Biochemist: The target is nucleoredoxin-like protein 2 isoform X3 from Dermacentor: MADIFKGKSLIKKDGKSFPAEPVLRDKQLICLYFAAQWCPPCRMFTPVLANVYKDAKEDNLAIEVVFISADRNKQDMLNYMRTSHGDWYGLPFDDPLQRRTALPAAGASRGGYSR

The starting binder is an antibody Fv: VH: QVQLQESGPGLVKPSETLSLTCTVSGGSISSGYYSWGWIRQPPGKGLEWIGSIYYNRYPFYNPSLKSRVTISVDTSKNQFSLKMNSMTAADTAVYYCAREDSYVQKTENGVIVDYIQYWGQGTLVTVSS VL: QSALTQPPSVSGAPGQRVAISCTGSSAFSGGGFFVHWYQQLPRTAPKLLIYGNNNRPSGVPDRFSGSQSGTSASLVITGLQPEDEADYFCQSYDLSLSAGVFGTGTKVTVL

Here is the predicted structure of the unmutated complex.
Amino acid sequence: MADIFKGKSLIKKDGKSFPAEPVLRDKQLICLYFAAQWCPPCRMFTPVLANVYKDAKEDNLAIEVVFISADRNKQDMLNYMRTSHGDWYGLPFDDPLQRRTALPAAGASRGGYSR
Amino acid sequence: QVQLQESGPGLVKPSETLSLTCTVSGGSISSGYYSWGWIRQPPGKGLEWIGSIYYNRYPFYNPSLKSRVTISVDTSKNQFSLKMNSMTAADTAVYYCAREDSYVQKTENGVIVDYIQYWGQGTLVTVSS
Amino acid sequence: QSALTQPPSVSGAPGQRVAISCTGSSAFSGGGFFVHWYQQLPRTAPKLLIYGNNNRPSGVPDRFSGSQSGTSASLVITGLQPEDEADYFCQSYDLSLSAGVFGTGTKVTVL
Repeated sequence: MADIFKGKSLIKKDGKSFPAEPVLRDKQLICLYFAAQWCPPCRMFTPVLANVYKDAKEDNLAIEVVFISADRNKQDMLNYMRTSHGDWYGLPFDDPLQRRTALPAAGASRGGYSR
Repeated sequence: QVQLQESGPGLVKPSETLSLTCTVSGGSISSGYYSWGWIRQPPGKGLEWIGSIYYNRYPFYNPSLKSRVTISVDTSKNQFSLKMNSMTAADTAVYYCAREDSYVQKTENGVIVDYIQYWGQGTLVTVSS
Repeated sequence: QSALTQPPSVSGAPGQRVAISCTGSSAFSGGGFFVHWYQQLPRTAPKLLIYGNNNRPSGVPDRFSGSQSGTSASLVITGLQPEDEADYFCQSYDLSLSAGVFGTGTKVTVL
């Protein structure tokens, strides 16, 4: 697990909070998904990632996705998660780590995994 | 009712920079979940998407034009703008500003899809010496 | 080459049915092929006709309809009228380019 989540909580799309350590402890791959609802490449890519995630979980792969939101506010973040995201986790919008992780300029990547 | 109006020069010399402004009326450019875009159409030809900006966050550009295009927003004037450097005769076209709306397409996972709801009237820009 | 291909022209007599195809390249085969249609009357700006394959905005006559299957979409005009003589463009989002793309355009002629 990346040390950046030590002592942190993660949320699901319904807003329920989970300690990050038990969620990430046994994962071989943790994908950080930098995205926002206002980002057109992200809007088109998120459902694709959701299908890949679903297939991976059905195959019992030790993978997890953590959404790092660049949305304007908490409500937009949760709305995006409910609308388009897979049944994975997000970093809480108010977490200071949200402000220290850079979204690539212009959001020009395909909304894909980067770091 | 939202209305869009382009303004700017109709004639640009080769190698110079085009600067166009779109004035939005009947709604605030800073409200909602809209993208504000630019499209062009060479005379007698098809449509080409230039780029768009979601509210005043980050612009997204057509890769073929990205190196010479800048889109920006002035919320105090309720306007957004296009700058295009290094103009050539191939850039002669009618330039449209636009508002892009979105909808949620229900599939296995909801997809947020953008489409152009409102178009400006268009302004012809001729590149000639 | 455009990623969205349309026939250059179609024609029909008043009252007839015409269909305009919009065929996406393999870049659209990964799912999420959502097509919008715009009507451009002579010397005017384009106008939204259909969005998201088959949604008709308020004020667009119900003789216009859209459909999509695989990497192909279709705009159908039934009861063709003289005022339908225009250019028609499809549009979609090409994820591999991270860009919106327009089809090549179709001129509809009313005979």

Where do they meet?

Structural biologist: The antibody covers the target's W38 loop, the helical stretch from P40 to N51, and a patch around Y80, T83 and S84. Numbering is sequential along each chain, without an antibody scheme. All structures and binding effects here are computed rather than measured.

Biochemist: True or false: heavy-chain Y55->N would outperform the starting design.

Structural biologist: False, the two are predicted to tie. The tyrosine grazes target R72, whereas the smaller asparagine rests against W38, and heavy-chain Y54 gains contact with target P40. The rearrangement brings no clear benefit, so the starting design stays.

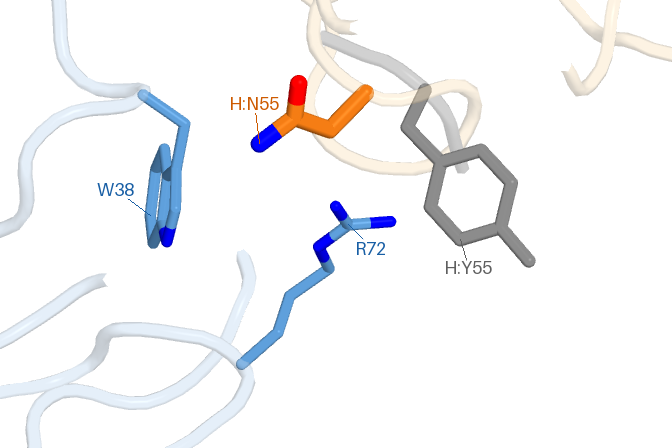
Heavy-chain Y55->N, with the old side chain gray, the new one orange, and target W38 and R72 blue. These views use one predicted model apiece and draw its polar contacts as dashes; a bond that most other predictions lack is treated as absent in the text.

Biochemist: Is heavy-chain Y58->R + F60->W a gain or a loss for binding?

Structural biologist: A predicted loss, so neither is kept. Both original rings lie against target W38, and the phenylalanine also covers C39, P40 and P41. The variant cannot be placed reliably. A charge or a larger ring may fit this nonpolar patch poorly, but their effects cannot be separated.

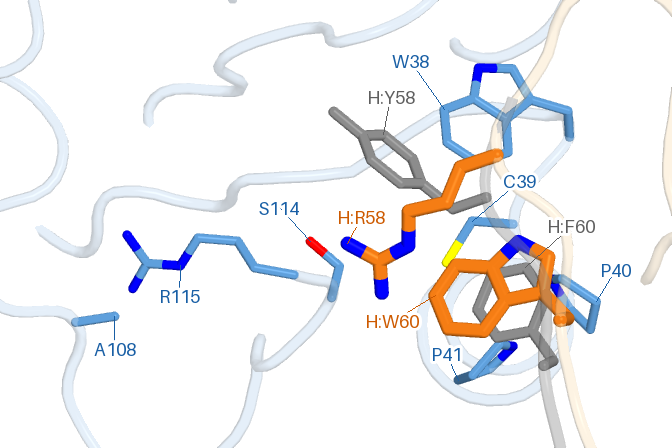
Heavy-chain Y58->R + F60->W, with target residues including W38, C39, P40 and P41.

Biochemist: Does heavy-chain S35->H reduce the hold on the target?

Structural biologist: No, the predicted hold becomes firmer. Serine makes no consistent contact, while histidine hydrogen-bonds to the backbone of target W38 and leans on P40. Its longer reach and polar ring plausibly let it do both jobs. This becomes the best design so far.

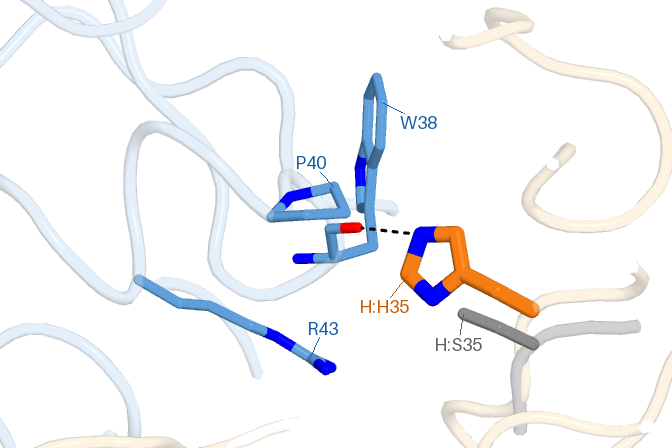
Heavy-chain S35->H, with target W38, P40 and R43.

Biochemist: True or false: heavy-chain F60->V would outperform that design.

Structural biologist: False, it is predicted to fall far behind. Phenylalanine spans target W38 through P41, and with valine the binding arrangement becomes uncertain. A short, branched side chain probably cannot replace a flat face against tryptophan and proline rings, even though it is hydrophobic. Phenylalanine stays.

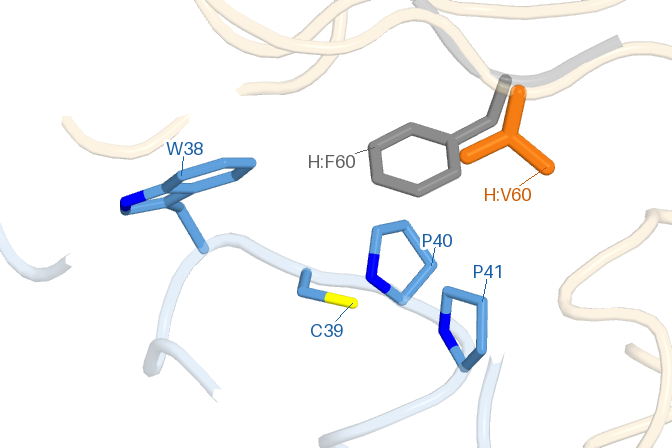
Heavy-chain F60->V laid onto the earlier design's pose, with target W38, C39, P40 and P41.

Biochemist: Is heavy-chain Y58->V + light-chain F34->Y + light-chain L95->F a gain or a loss?

Structural biologist: A loss, as modelled. Heavy-chain position 58 lets go of target W38, and light-chain position 34 lets go of target M44. Light-chain F95 keeps target P41 and M44 but misses F45, which leucine reaches. Light-chain Y93 also loses target P41. Thinner hydrophobic packing is the likely cause, though no single substitution can be blamed. None is kept.

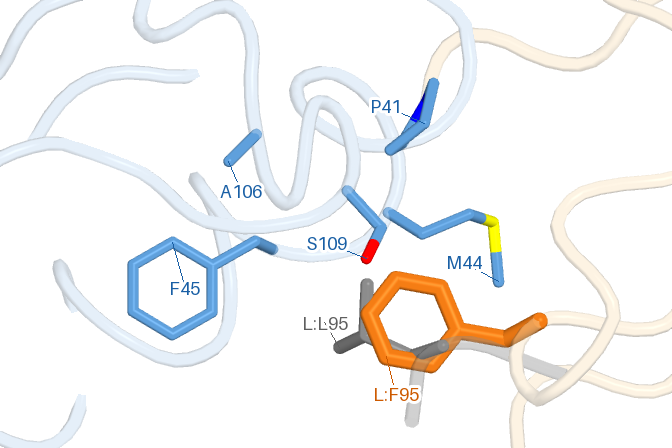
Light-chain L95->F, with target residues including P41, M44 and F45.

Biochemist: Does heavy-chain E108->Q weaken the hold?

Structural biologist: No, the computed hold is about the same. In the best design so far, glutamate only skims target N51 and K54, and glutamine skims just N51. Heavy-chain Y33 picks up target R72. The negative charge seems to matter little here, and the substitution is not adopted.

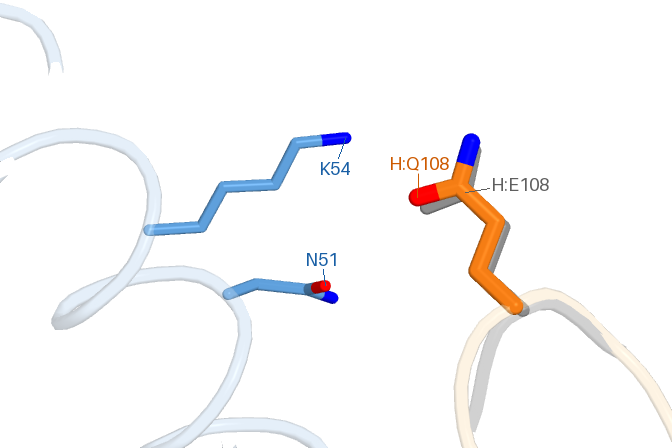
Heavy-chain E108->Q, with target N51 and K54.

Biochemist: True or false: heavy-chain G110->Y + heavy-chain D114->G + light-chain G30->Y would beat the best design so far.

Structural biologist: False, predicted binding is far worse, and all three are dropped. Heavy-chain G110 hydrogen-bonds through its backbone to target T83 and S84, heavy-chain D114 forms a salt bridge with target R43, and light-chain G30 just reaches target V48. The variant has no dependable placement. Crowding a close backbone approach and removing a charge pair are both plausible causes.

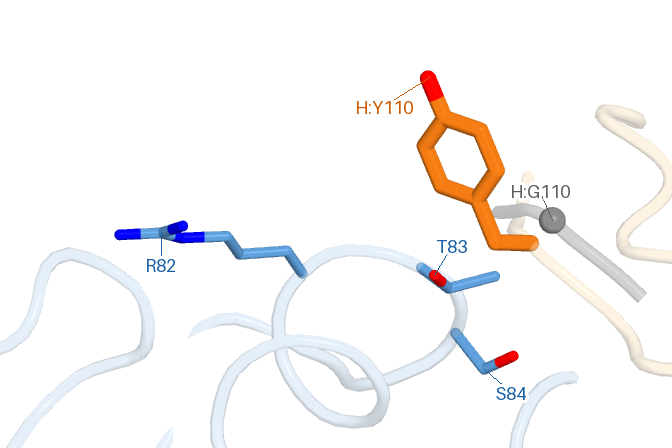
Heavy-chain G110->Y laid onto the earlier design's pose, with target R82, T83 and S84.

Biochemist: Gain or loss for heavy-chain N109->R + light-chain S98->G?

Structural biologist: A large predicted loss, so the pair is discarded. The asparagine sits against target A50 and the serine against target P41. How the variant would bind is unclear. Long, charged arginine may be hard to accommodate beside that helix, but this pair does not isolate it.

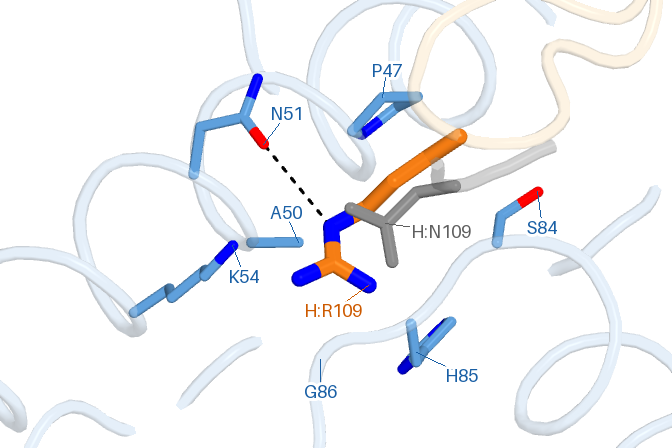
Heavy-chain N109->R, with target residues including P47, A50, N51, K54 and S84.

Biochemist: Does heavy-chain Y58->G reduce the hold?

Structural biologist: Yes, the predicted hold is greatly reduced. Glycine removes the ring lying against target W38, and the complex no longer has a trustworthy arrangement. It may also loosen the loop. The arginine and valine variants fall behind too, albeit with other substitutions, which fits a need for this ring. Tyrosine stays.

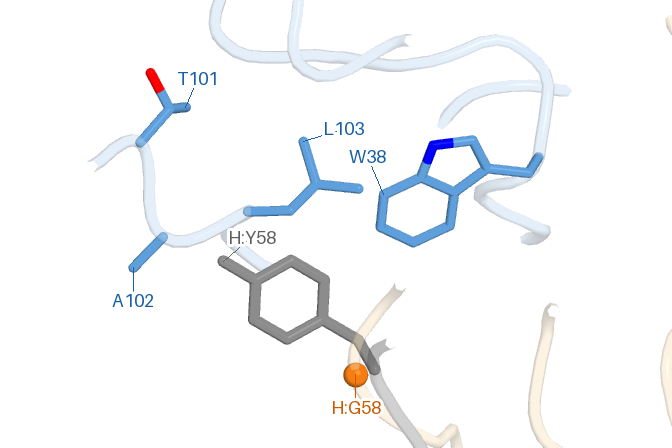
Heavy-chain Y58->G laid onto the earlier design's pose, with target W38, T101, A102 and L103.

Biochemist: True or false: light-chain G32->I + F34->Y + S98->R would outperform the best design so far.

Structural biologist: True, it is predicted to, and all three carry forward. Isoleucine settles against target M44, which glycine only brushes, while light-chain position 34 eases away from that methionine. Arginine contacts target P41, as serine does. Added hydrophobic surface from isoleucine is a reasonable explanation, but the credit belongs to the trio.

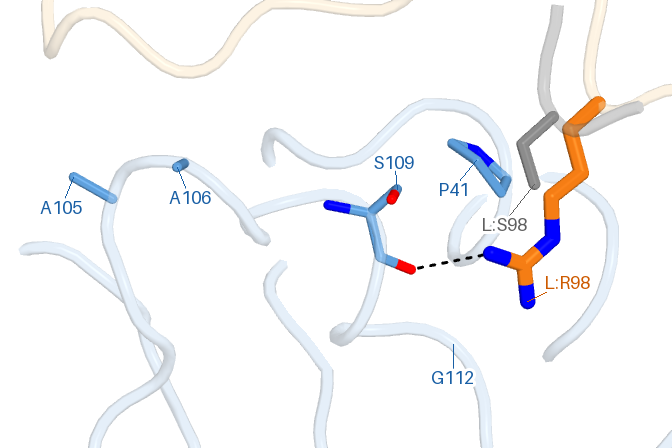
Light-chain S98->R, with target residues including P41, A105, A106 and S109.

Biochemist: Is heavy-chain Y33->R a gain or a loss?

Structural biologist: A computed gain, and it is kept. Tyrosine touches and hydrogen-bonds to target D76, whereas arginine forms a salt bridge with it, so complementary charge may help. The neighbors shift too: heavy-chain Y55 gains a hydrogen bond to target R72, heavy-chain Y54 loses that arginine, and heavy-chain H35 loses its packing against target W38.

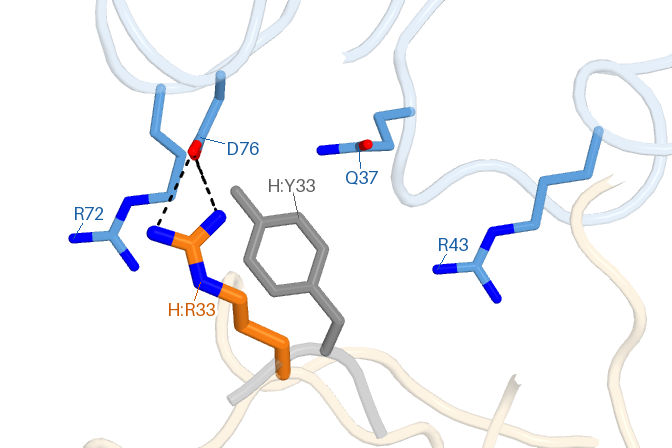
Heavy-chain Y33->R, with target Q37, R43, R72 and D76.

Biochemist: Does heavy-chain N56->H + heavy-chain V104->T + light-chain Y34->F loosen the hold?

Structural biologist: No, the expected hold is essentially unaffected. Histidine gives up a faint contact with target W38, threonine meets target T83 more lightly than valine, and phenylalanine gives up a faint contact with target M44. Heavy-chain Y54 regains target R72, while heavy-chain R33 loses its salt bridge. These shifts may be minor or may cancel, and the best design so far stands.

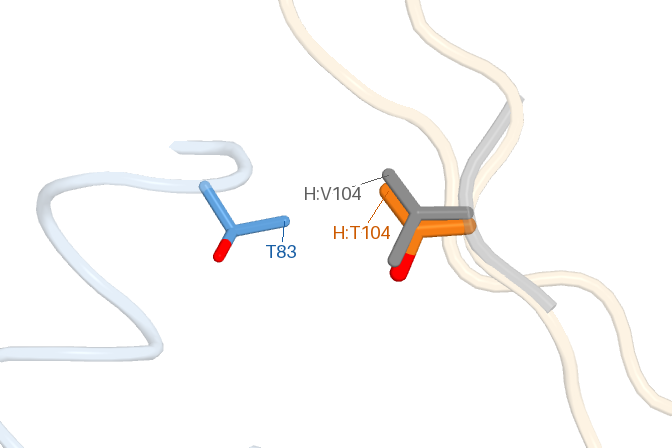
Heavy-chain V104->T, with target T83.

Biochemist: True or false: heavy-chain R57->G would outperform it.

Structural biologist: True by prediction, so glycine is kept. Neither residue has a consistent target contact. Heavy-chain D114 gains target P40 as light-chain Y93 loses it, and two polar links disappear: heavy-chain R33 to target D76, and heavy-chain Y55 to target R72. The contacts do not explain this gain.

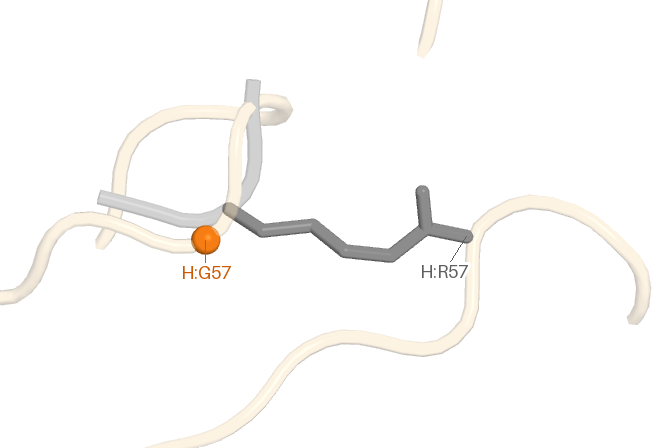
Heavy-chain R57->G, with no target residue close enough to be drawn.

Biochemist: Is heavy-chain N109->P + light-chain R98->G a gain or a loss?

Structural biologist: A predicted gain, and both are kept. The asparagine by now makes only glancing contacts, while proline nestles against target P47, A50 and S84. Glycine gives up target P41, and heavy-chain E108 loses a salt bridge with target K54. Proline's compact ring may fill the spot and stiffen the loop, though its effect is not isolated. Since light-chain G98 is tolerated here, heavy-chain R109 looks the likelier cause of the earlier loss.

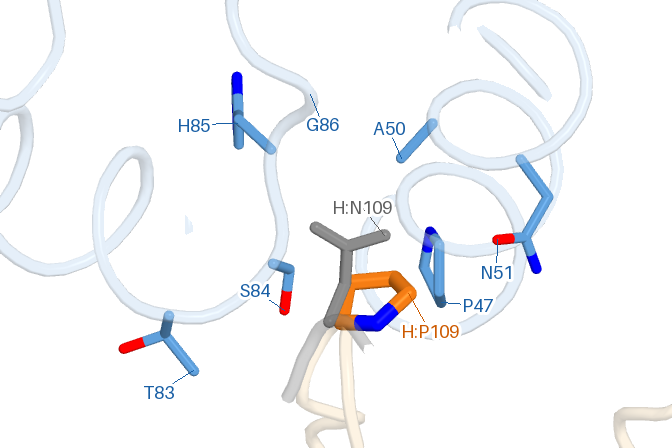
Heavy-chain N109->P, with target residues including P47, A50 and S84.

Biochemist: Which design is best overall?

Structural biologist: That one, with a confidently modelled interface and far better predicted binding than the start. It carries heavy-chain Y33->R + S35->H + R57->G + N109->P and light-chain G32->I + F34->Y + S98->G.

Its sequence is: VH: QVQLQESGPGLVKPSETLSLTCTVSGGSISSGRYHWGWIRQPPGKGLEWIGSIYYNGYPFYNPSLKSRVTISVDTSKNQFSLKMNSMTAADTAVYYCAREDSYVQKTEPGVIVDYIQYWGQGTLVTVSS VL: QSALTQPPSVSGAPGQRVAISCTGSSAFSGGIFYVHWYQQLPRTAPKLLIYGNNNRPSGVPDRFSGSQSGTSASLVITGLQPEDEADYFCQSYDLSLGAGVFGTGTKVTVL

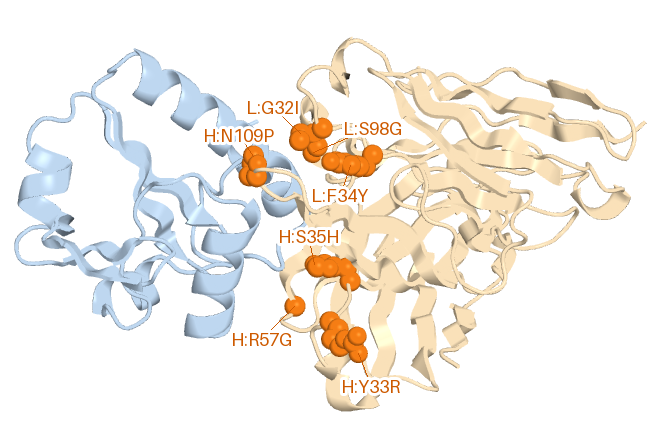
The whole final complex, with the target pale blue, the binder pale orange, and side chains that differ from the start as orange spheres.

Biochemist: What does this target want from a binder?

Structural biologist: The predictions favor rings around target W38 through P41: heavy-chain Y58 and F60 for packing, and heavy-chain H35 for a hydrogen bond to the target backbone. Along target M44 to V48, they favor designs with aliphatic side chains, such as light-chain I32 and L95.

In the favored design, heavy-chain P109, V111 and I112 supply nonpolar contacts, heavy-chain G110 brings its backbone up to target T83 and S84, and heavy-chain D114 pairs with target R43. Arginine is preferred to tyrosine at heavy-chain position 33, although its salt bridge does not persist.

The predictions argue most directly against replacing heavy-chain Y58 or F60 with small residues. Less certainly, because the substitutions come in groups, they disfavor bulky residues at heavy-chain positions 109 and 110 and removing the acid at heavy-chain position 114.